User: What is the target, and where is the site?

Expert: It is a nucleotidyltransferase domain-containing protein from candidate phyla bacteria. The site comprises a helix near the N-terminus, the loop leading into it and a second loop farther along the chain.

User: The target sequence is: MAGKFSTEILDRVMAQERTQREQNRHKMLAAVFSALEKLSREISFEEAYIFGSLASPYLYFENSDIDIAFLGLKDEGFFQALAFLSRELEAEVDILQLESFARREKIMREGIKWKKKN

The starting design, a 72-residue minibinder, is: RRMSKSRRLEAFGNFVRRERRERRERGEDPGDDEDEVAFLIRAYGRFARRQGLPPDPAAIRAYVDEILAAAR

This is the structural model for those sequences.
Amino acid sequence: MAGKFSTEILDRVMAQERTQREQNRHKMLAAVFSALEKLSREISFEEAYIFGSLASPYLYFENSDIDIAFLGLKDEGFFQALAFLSRELEAEVDILQLESFARREKIMREGIKWKKKN
Amino acid sequence: RRMSKSRRLEAFGNFVRRERRERRERGEDPGDDEDEVAFLIRAYGRFARRQGLPPDPAAIRAYVDEILAAAR
């Protein structure tokens, strides 16, 4: 075993870092859900989808953007939503409106859905 | 934009795994007497060169020391 594990140290450090990355991803997902709930009290929209690296296991790194797609977010509320989420999450946030996005089917199929319960 | 420490570790780890797979496919075995720290220094040197980074023995050693510290 000794001669066959010349990368044992590297493998251990990688596993530790990947575990920490996933913990960070889940923590941010919870923060986004909380922020969307707060936002939904002030701006009308039907649904939101978290997509991109935050929605993908092991792909959310410390300098990753947060990508959120909205269904039912009107143009008048777009920049208010962006400003609120950026401030609340203290991160780079990108948002889009699904009604005007050509590749929306992939996001709606593969994204992590949030839907307001009222 | 600078590559984060986490992204660099992931990329380096993937590089090492690919390199070892390719060596095994060629019938090249690293052998039982290769020191892991020496291997990591040489491997990171190869990785840095492939990333277009200038050769810098001190920076290579510092990165490997970070890995060793994280493993403790």

How do they meet?

Expert: The binder's three helices meet the target's helix around I9, L10, V13, M14 and E17, along with its loops at T7 and F61. All structures and outcomes here are computed predictions about the interface, not measurements. Each mutant alters the parent, meaning the best binder so far.

User: What consequence do K5P and P30A together have for binding?

Expert: Binding is predicted to strengthen, and this mutant becomes the parent. In helix 1, K5 has no steady contact, while P5 grazes target E62. Position 30, in a loop, makes no steady contact either way. Binder S6 gains a backbone hydrogen bond to target E62, and binder R20 loses a hydrogen bond to target T7. Proline may steady the start of the helix, but neither mutation is tested alone.

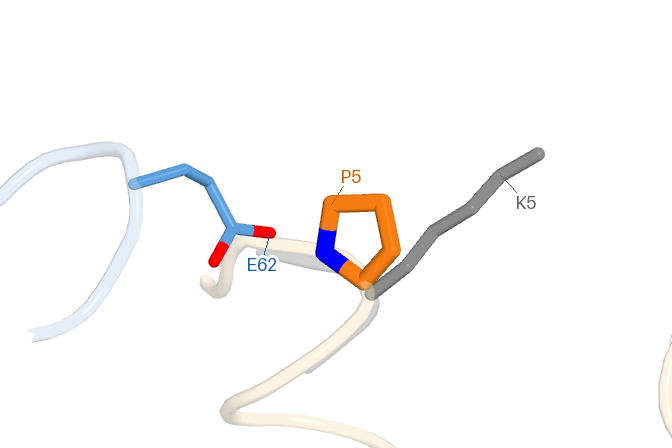
K5P beside target E62, with the old side chain gray, the new one orange and target residues blue. The close-ups each come from a single predicted structure, whose polar contacts are dashed; only those that persist from model to model count as bonds in the text.

User: Give a verdict on D32T with E36M: tighter, looser or the same?

Expert: Predicted to be far looser, with no reliable placement of the binder. In the parent, loop residue D32 only brushes target F5, but E36 in helix 2 packs against target T7, E8 and I9 and hydrogen-bonds to the backbone of E8, I9 and L10. A carboxylate suits the exposed amides at a helix start, which methionine cannot cap as well. That is a plausible cause, though D32T may contribute.

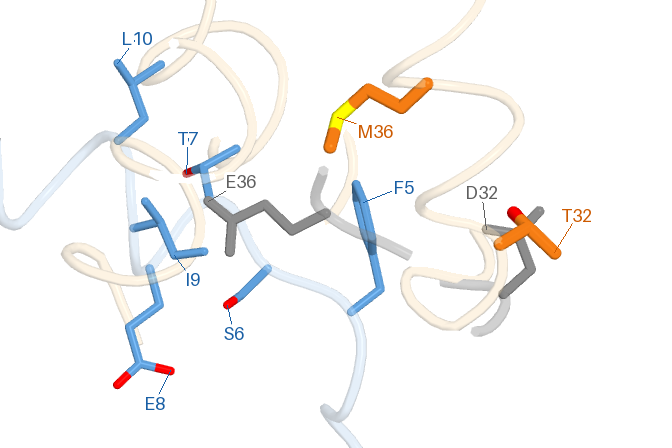
E36M and D32T, laid onto the parent's pose, near target F5 through L10.

User: Tell me if R20Y compromises binding.

Expert: Yes, in the prediction it does. R20 in helix 1 lies against target F5 and T7, whereas tyrosine finds no steady partner, and binder I67 loses its packing on target V13. Arginine's flexible chain probably reaches this loop better than a rigid ring.

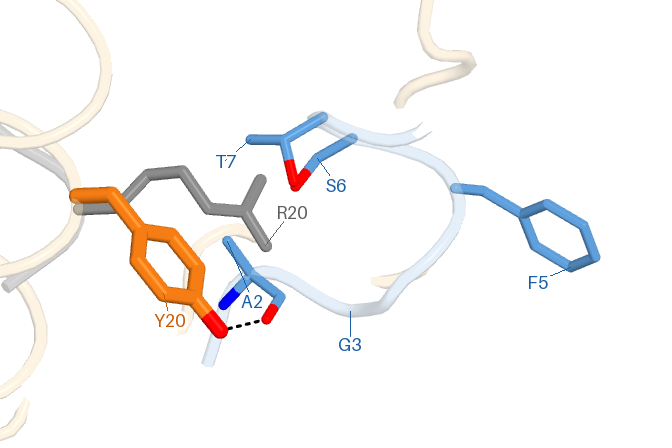
R20Y near target F5, S6 and T7.

User: What does R18E do to binding?

Expert: Predicted binding is essentially unchanged, so the parent stays. Neither side chain at this helix 1 position holds a contact with the target, which likely explains why reversing the charge is tolerated.

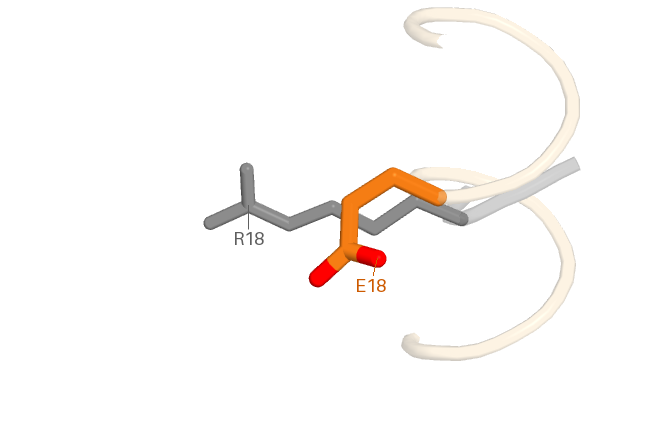
R18E, with no target residue close enough to be drawn.

User: Is R7Y tighter, looser or the same?

Expert: About the same, as modelled, and it is not kept. R7 in helix 1 packs on target F61 and hydrogen-bonds to N63 and S64. Tyrosine keeps only the packing, while binder R20 regains its hydrogen bond to target T7. The bonds from R7 seem dispensable, or their loss is offset.

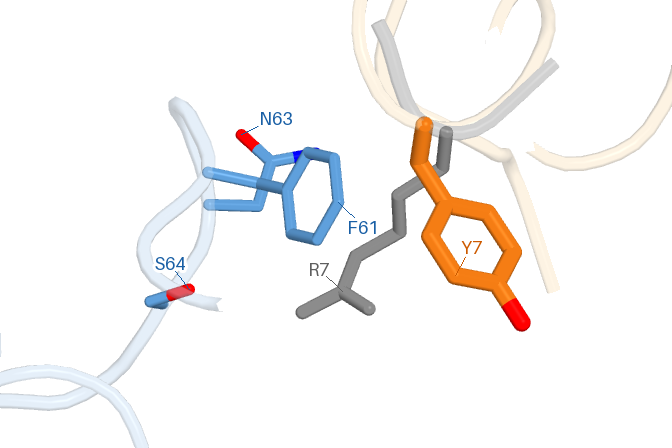
R7Y beside target F61, N63 and S64.

User: Do A70H and A71L together compromise binding?

Expert: Yes, they are predicted to weaken it. Both sit in helix 3. Histidine packs on target V13 just as A70 does. Leucine trades the backbone hydrogen bond from A71 to target R12 for packing on I9, R12 and V13. The lost bond or the added bulk may be responsible, but the two mutations cannot be separated.

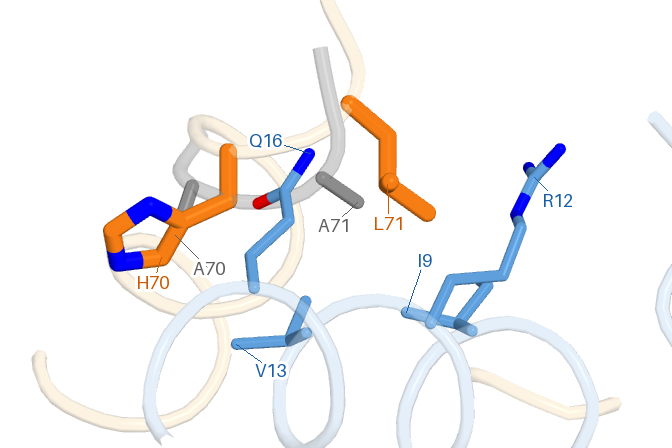
A71L and A70H near target I9, R12, V13 and Q16.

User: What consequence does F12V have?

Expert: Predicted binding becomes much weaker. F12 in helix 1 rests on target L10, and the shorter valine no longer makes that contact. This probably leaves a hydrophobic gap, and may also loosen the binder's own core.

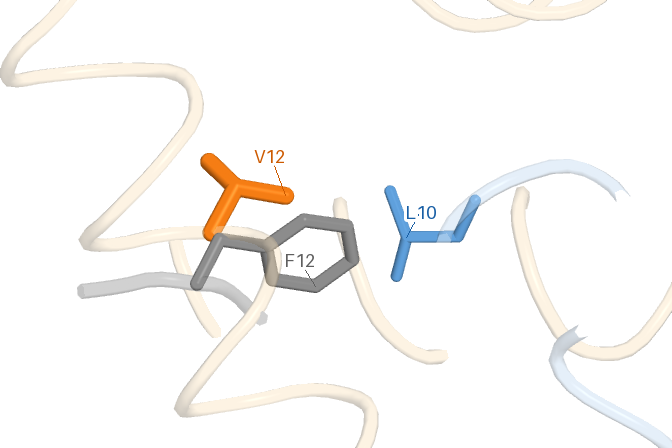
F12V beside target L10.

User: What is the verdict on R7W with E36W?

Expert: Far looser by prediction, and the binding pose is uncertain. The mutations replace the arginine that meets target F61, N63 and S64 and the glutamate that bonds to the backbone of target E8 through L10. Since tyrosine is tolerated at position 7, suspicion falls on losing E36, although tryptophan at 7 could also be too large.

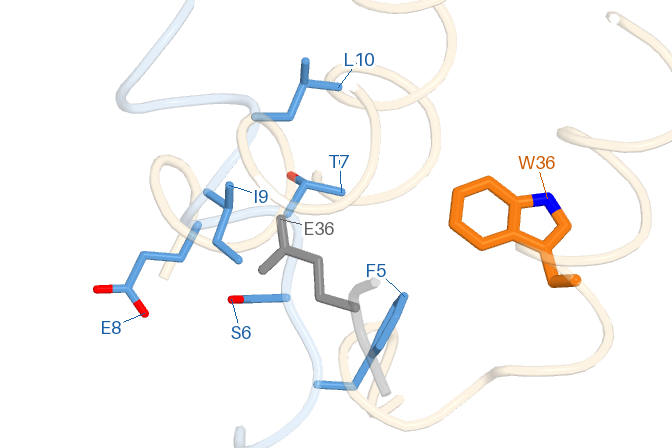
E36W, laid onto the parent's pose, near target F5 through L10.

User: Tell me if G13F compromises binding.

Expert: Yes, modelled binding suffers. G13 in helix 1 lightly touches target L10 and M14. Phenylalanine packs on both and on D11, but binder S6 loses its packing on target E17. The ring may prop the helices apart where glycine allows a close approach.

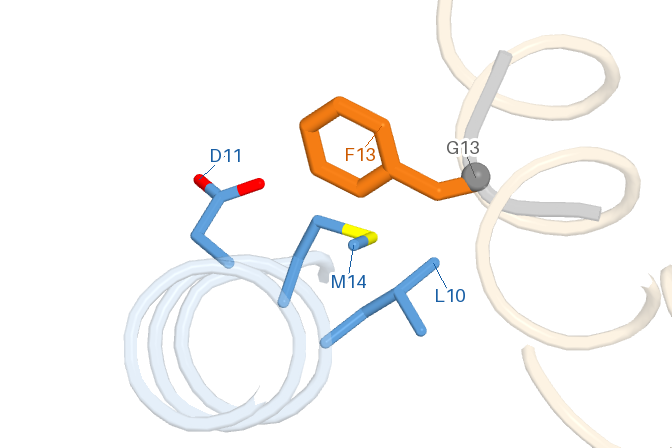
G13F against target L10, D11 and M14.

User: How does L9K affect binding?

Expert: Binding is predicted to weaken greatly, and no dependable pose emerges. L9 in helix 1 nestles against target V13, M14 and E17. Lysine would put a charge on that largely hydrophobic patch, a cost that the nearby glutamate apparently cannot repay.

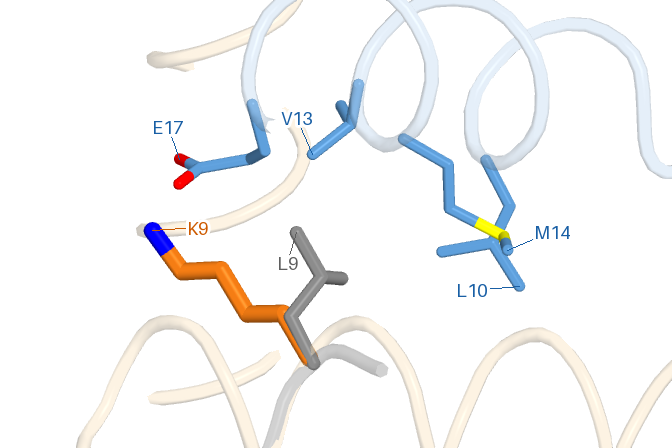
L9K near target L10, V13, M14 and E17.

User: Tighter, looser or the same for D33I?

Expert: Much looser in the model. D33, in the loop before helix 2, only skims target K4 and F5. Isoleucine packs on target I9 instead, with the binder in a different pose. Aspartate may help shape the loop, but its faint contacts do not explain so large a loss.

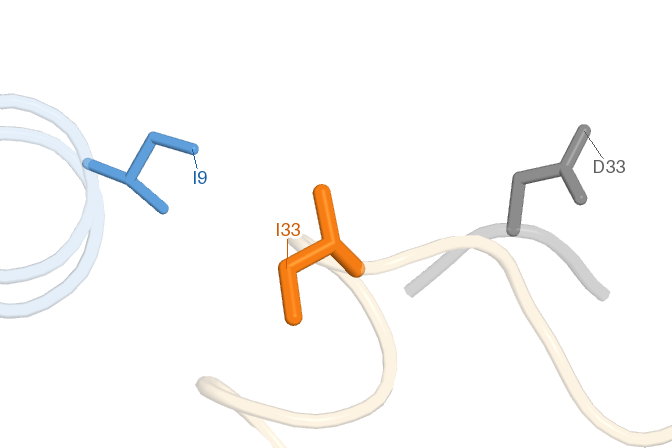
D33I near target I9, with the old binder laid onto the new pose.

User: Does G13E compromise binding?

Expert: Yes, severely in the prediction, which cannot place the binder with confidence. Glutamate would bring both bulk and charge to the spot where glycine brushes target L10 and M14. Together with G13F, this suggests there is little room, and that a charge is even less welcome than a ring.

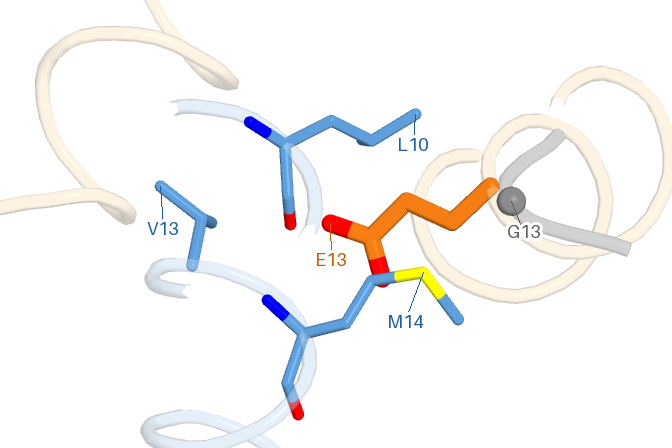
G13E, laid onto the parent's pose, near target L10, V13 and M14.

User: What consequence does P5D have?

Expert: Almost none is predicted, and the parent keeps proline. Aspartate gives up the light touch on target E62. Binder S4 also loses its contacts with target E62, and S6 its packing on E17, while binder M3 gains contacts with target V13 and E17. The N-terminus seems able to exchange one set of contacts for another.

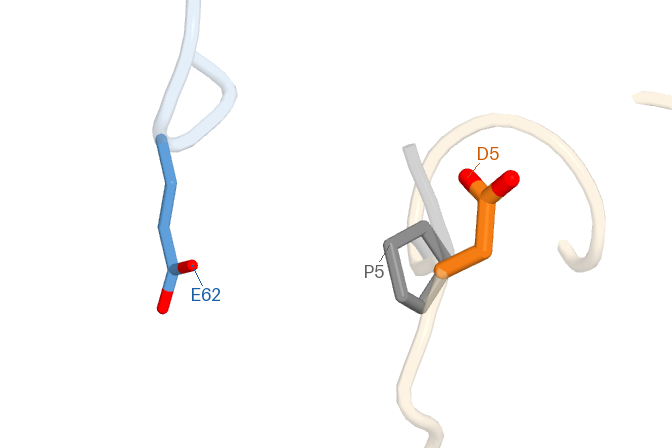
P5D beside target E62.

User: Give a verdict on P5M with A70E.

Expert: Predicted to be far looser. Methionine grazes target E62 as proline does, but binder S6 loses its backbone hydrogen bond to that residue. In helix 3, the packing of A70 on target V13 gives way to glancing contacts with V13 and Q16. A charge beside valine is a plausible penalty, but either mutation could be responsible.

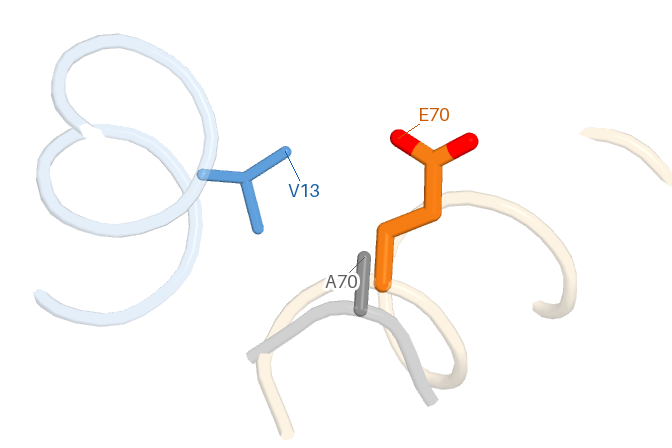
A70E beside target V13.

User: Tell me if E10V compromises binding.

Expert: It doesn't; predicted binding strengthens, and this mutant becomes the parent. E10 in helix 1 forms salt bridges with target R18 and R21, but also sits close to the like charge of target E17. Valine gives up the bridges, removes the repulsion and packs on target F61. Those gains apparently outweigh the salt bridges, which are often worth little when exposed to water.

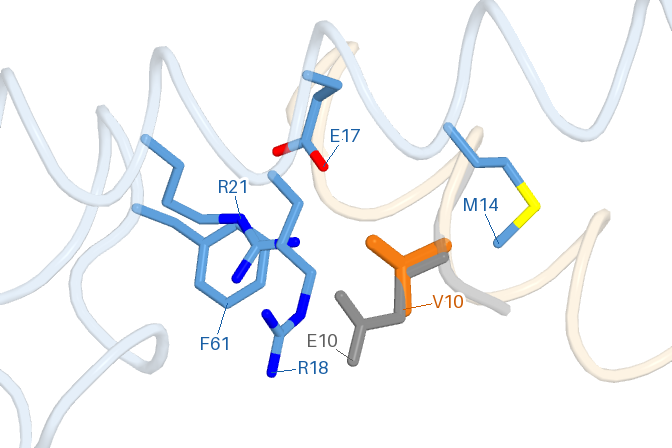
E10V among target M14, E17, R18, R21 and F61.

User: What do D29V and L68V together do to binding?

Expert: Expected binding stays about the same, and neither is carried forward. Loop position 29 has no steady contact before or after. In helix 3, valine packs on target I9 as L68 does, and binder A71 joins it there. A smaller hydrophobic side chain seems sufficient.

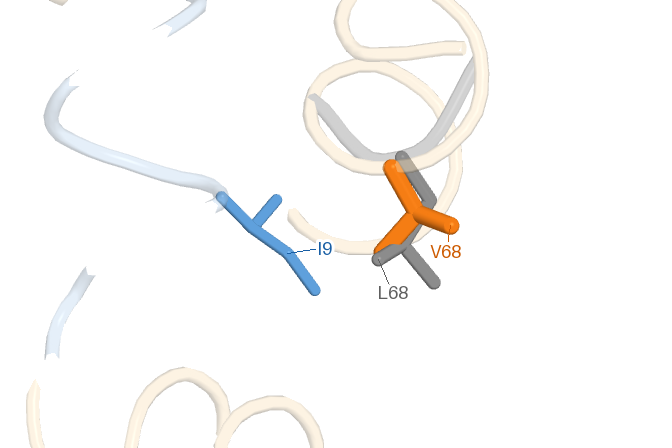
L68V beside target I9.

User: Is S6T tighter, looser or the same?

Expert: Far looser, according to the prediction. S6 in helix 1 hydrogen-bonds to target E17 and E62, adds a backbone bond to E62, and packs on E17 and F61. Threonine keeps the packing and one bond to E62, but loses the backbone bond and the bond to E17. Its extra methyl probably disturbs a closely fitted arrangement.

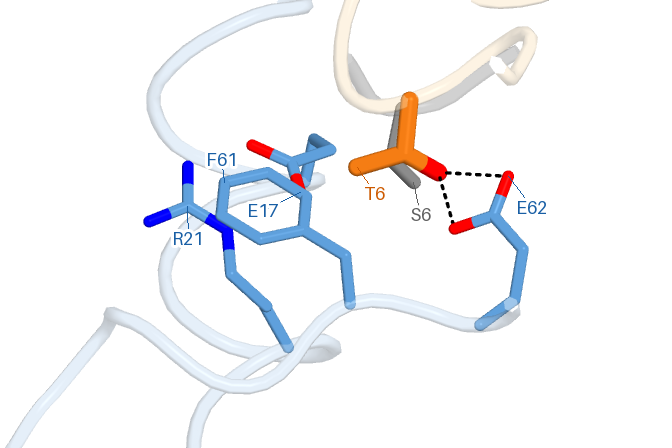
S6T among target E17, R21, F61 and E62.

User: Do V10E and G45R together compromise binding?

Expert: Yes, modelled binding is weaker, so the parent stands. Glutamate still packs on target F61 and restores the salt bridges to R18 and R21, but the repulsion with E17 returns. Position 45 in helix 2 has no steady contact either way, and binder E36 loses its packing on target E8. The result agrees with E10V, though G45R may play a part.

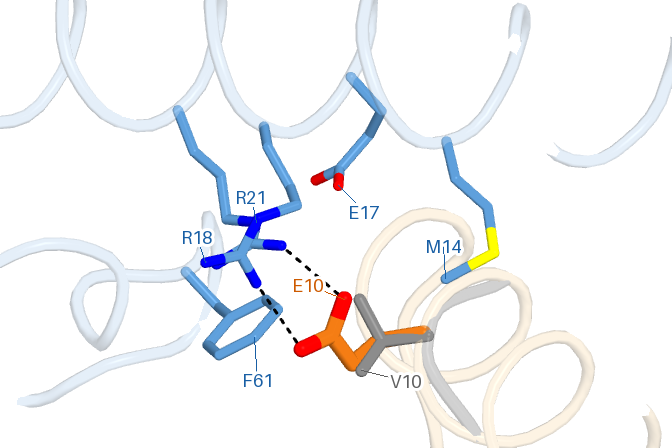
V10E among target M14, E17, R18, R21 and F61.

User: Which design is best overall?

Expert: The one carrying K5P, E10V and P30A. It is predicted to bind far better than the start, with a confidently modelled interface.

Its sequence is: RRMSPSRRLVAFGNFVRRERRERRERGEDAGDDEDEVAFLIRAYGRFARRQGLPPDPAAIRAYVDEILAAAR

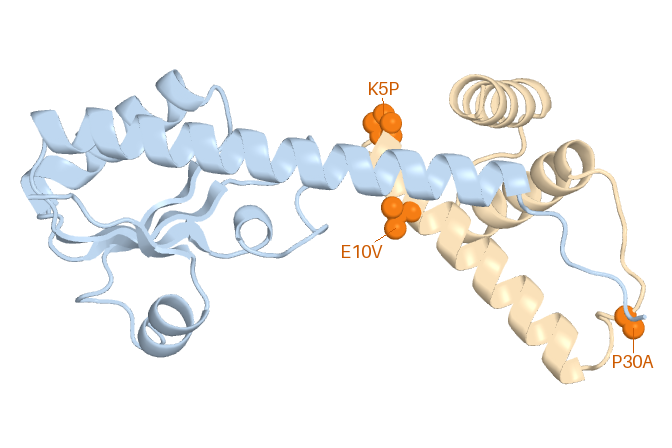
The final complex, with the target pale blue, the binder pale orange and side chains that differ from the start as orange spheres.

User: What does this target want from a binder?

Expert: The predictions favor hydrophobic cover for the target's helix, with leucine at binder position 9 against V13 and M14, a large nonpolar residue at 12 against L10, and glycine at 13 for a close approach. At binder position 10, they favor valine against target F61 over an acid near target E17.

The favored polar contacts come from binder S6, bonding to target E17 and E62, and probably from binder E36, capping the start of the target's helix. Binder R20 and D33 are best retained, and the alanines at 70 and 71 tentatively so, while positions 7, 18 and 68 appear more forgiving. The changes to avoid are charge at 9 or 13, bulk at 13, a shorter side chain at 12 and even one extra methyl at 6.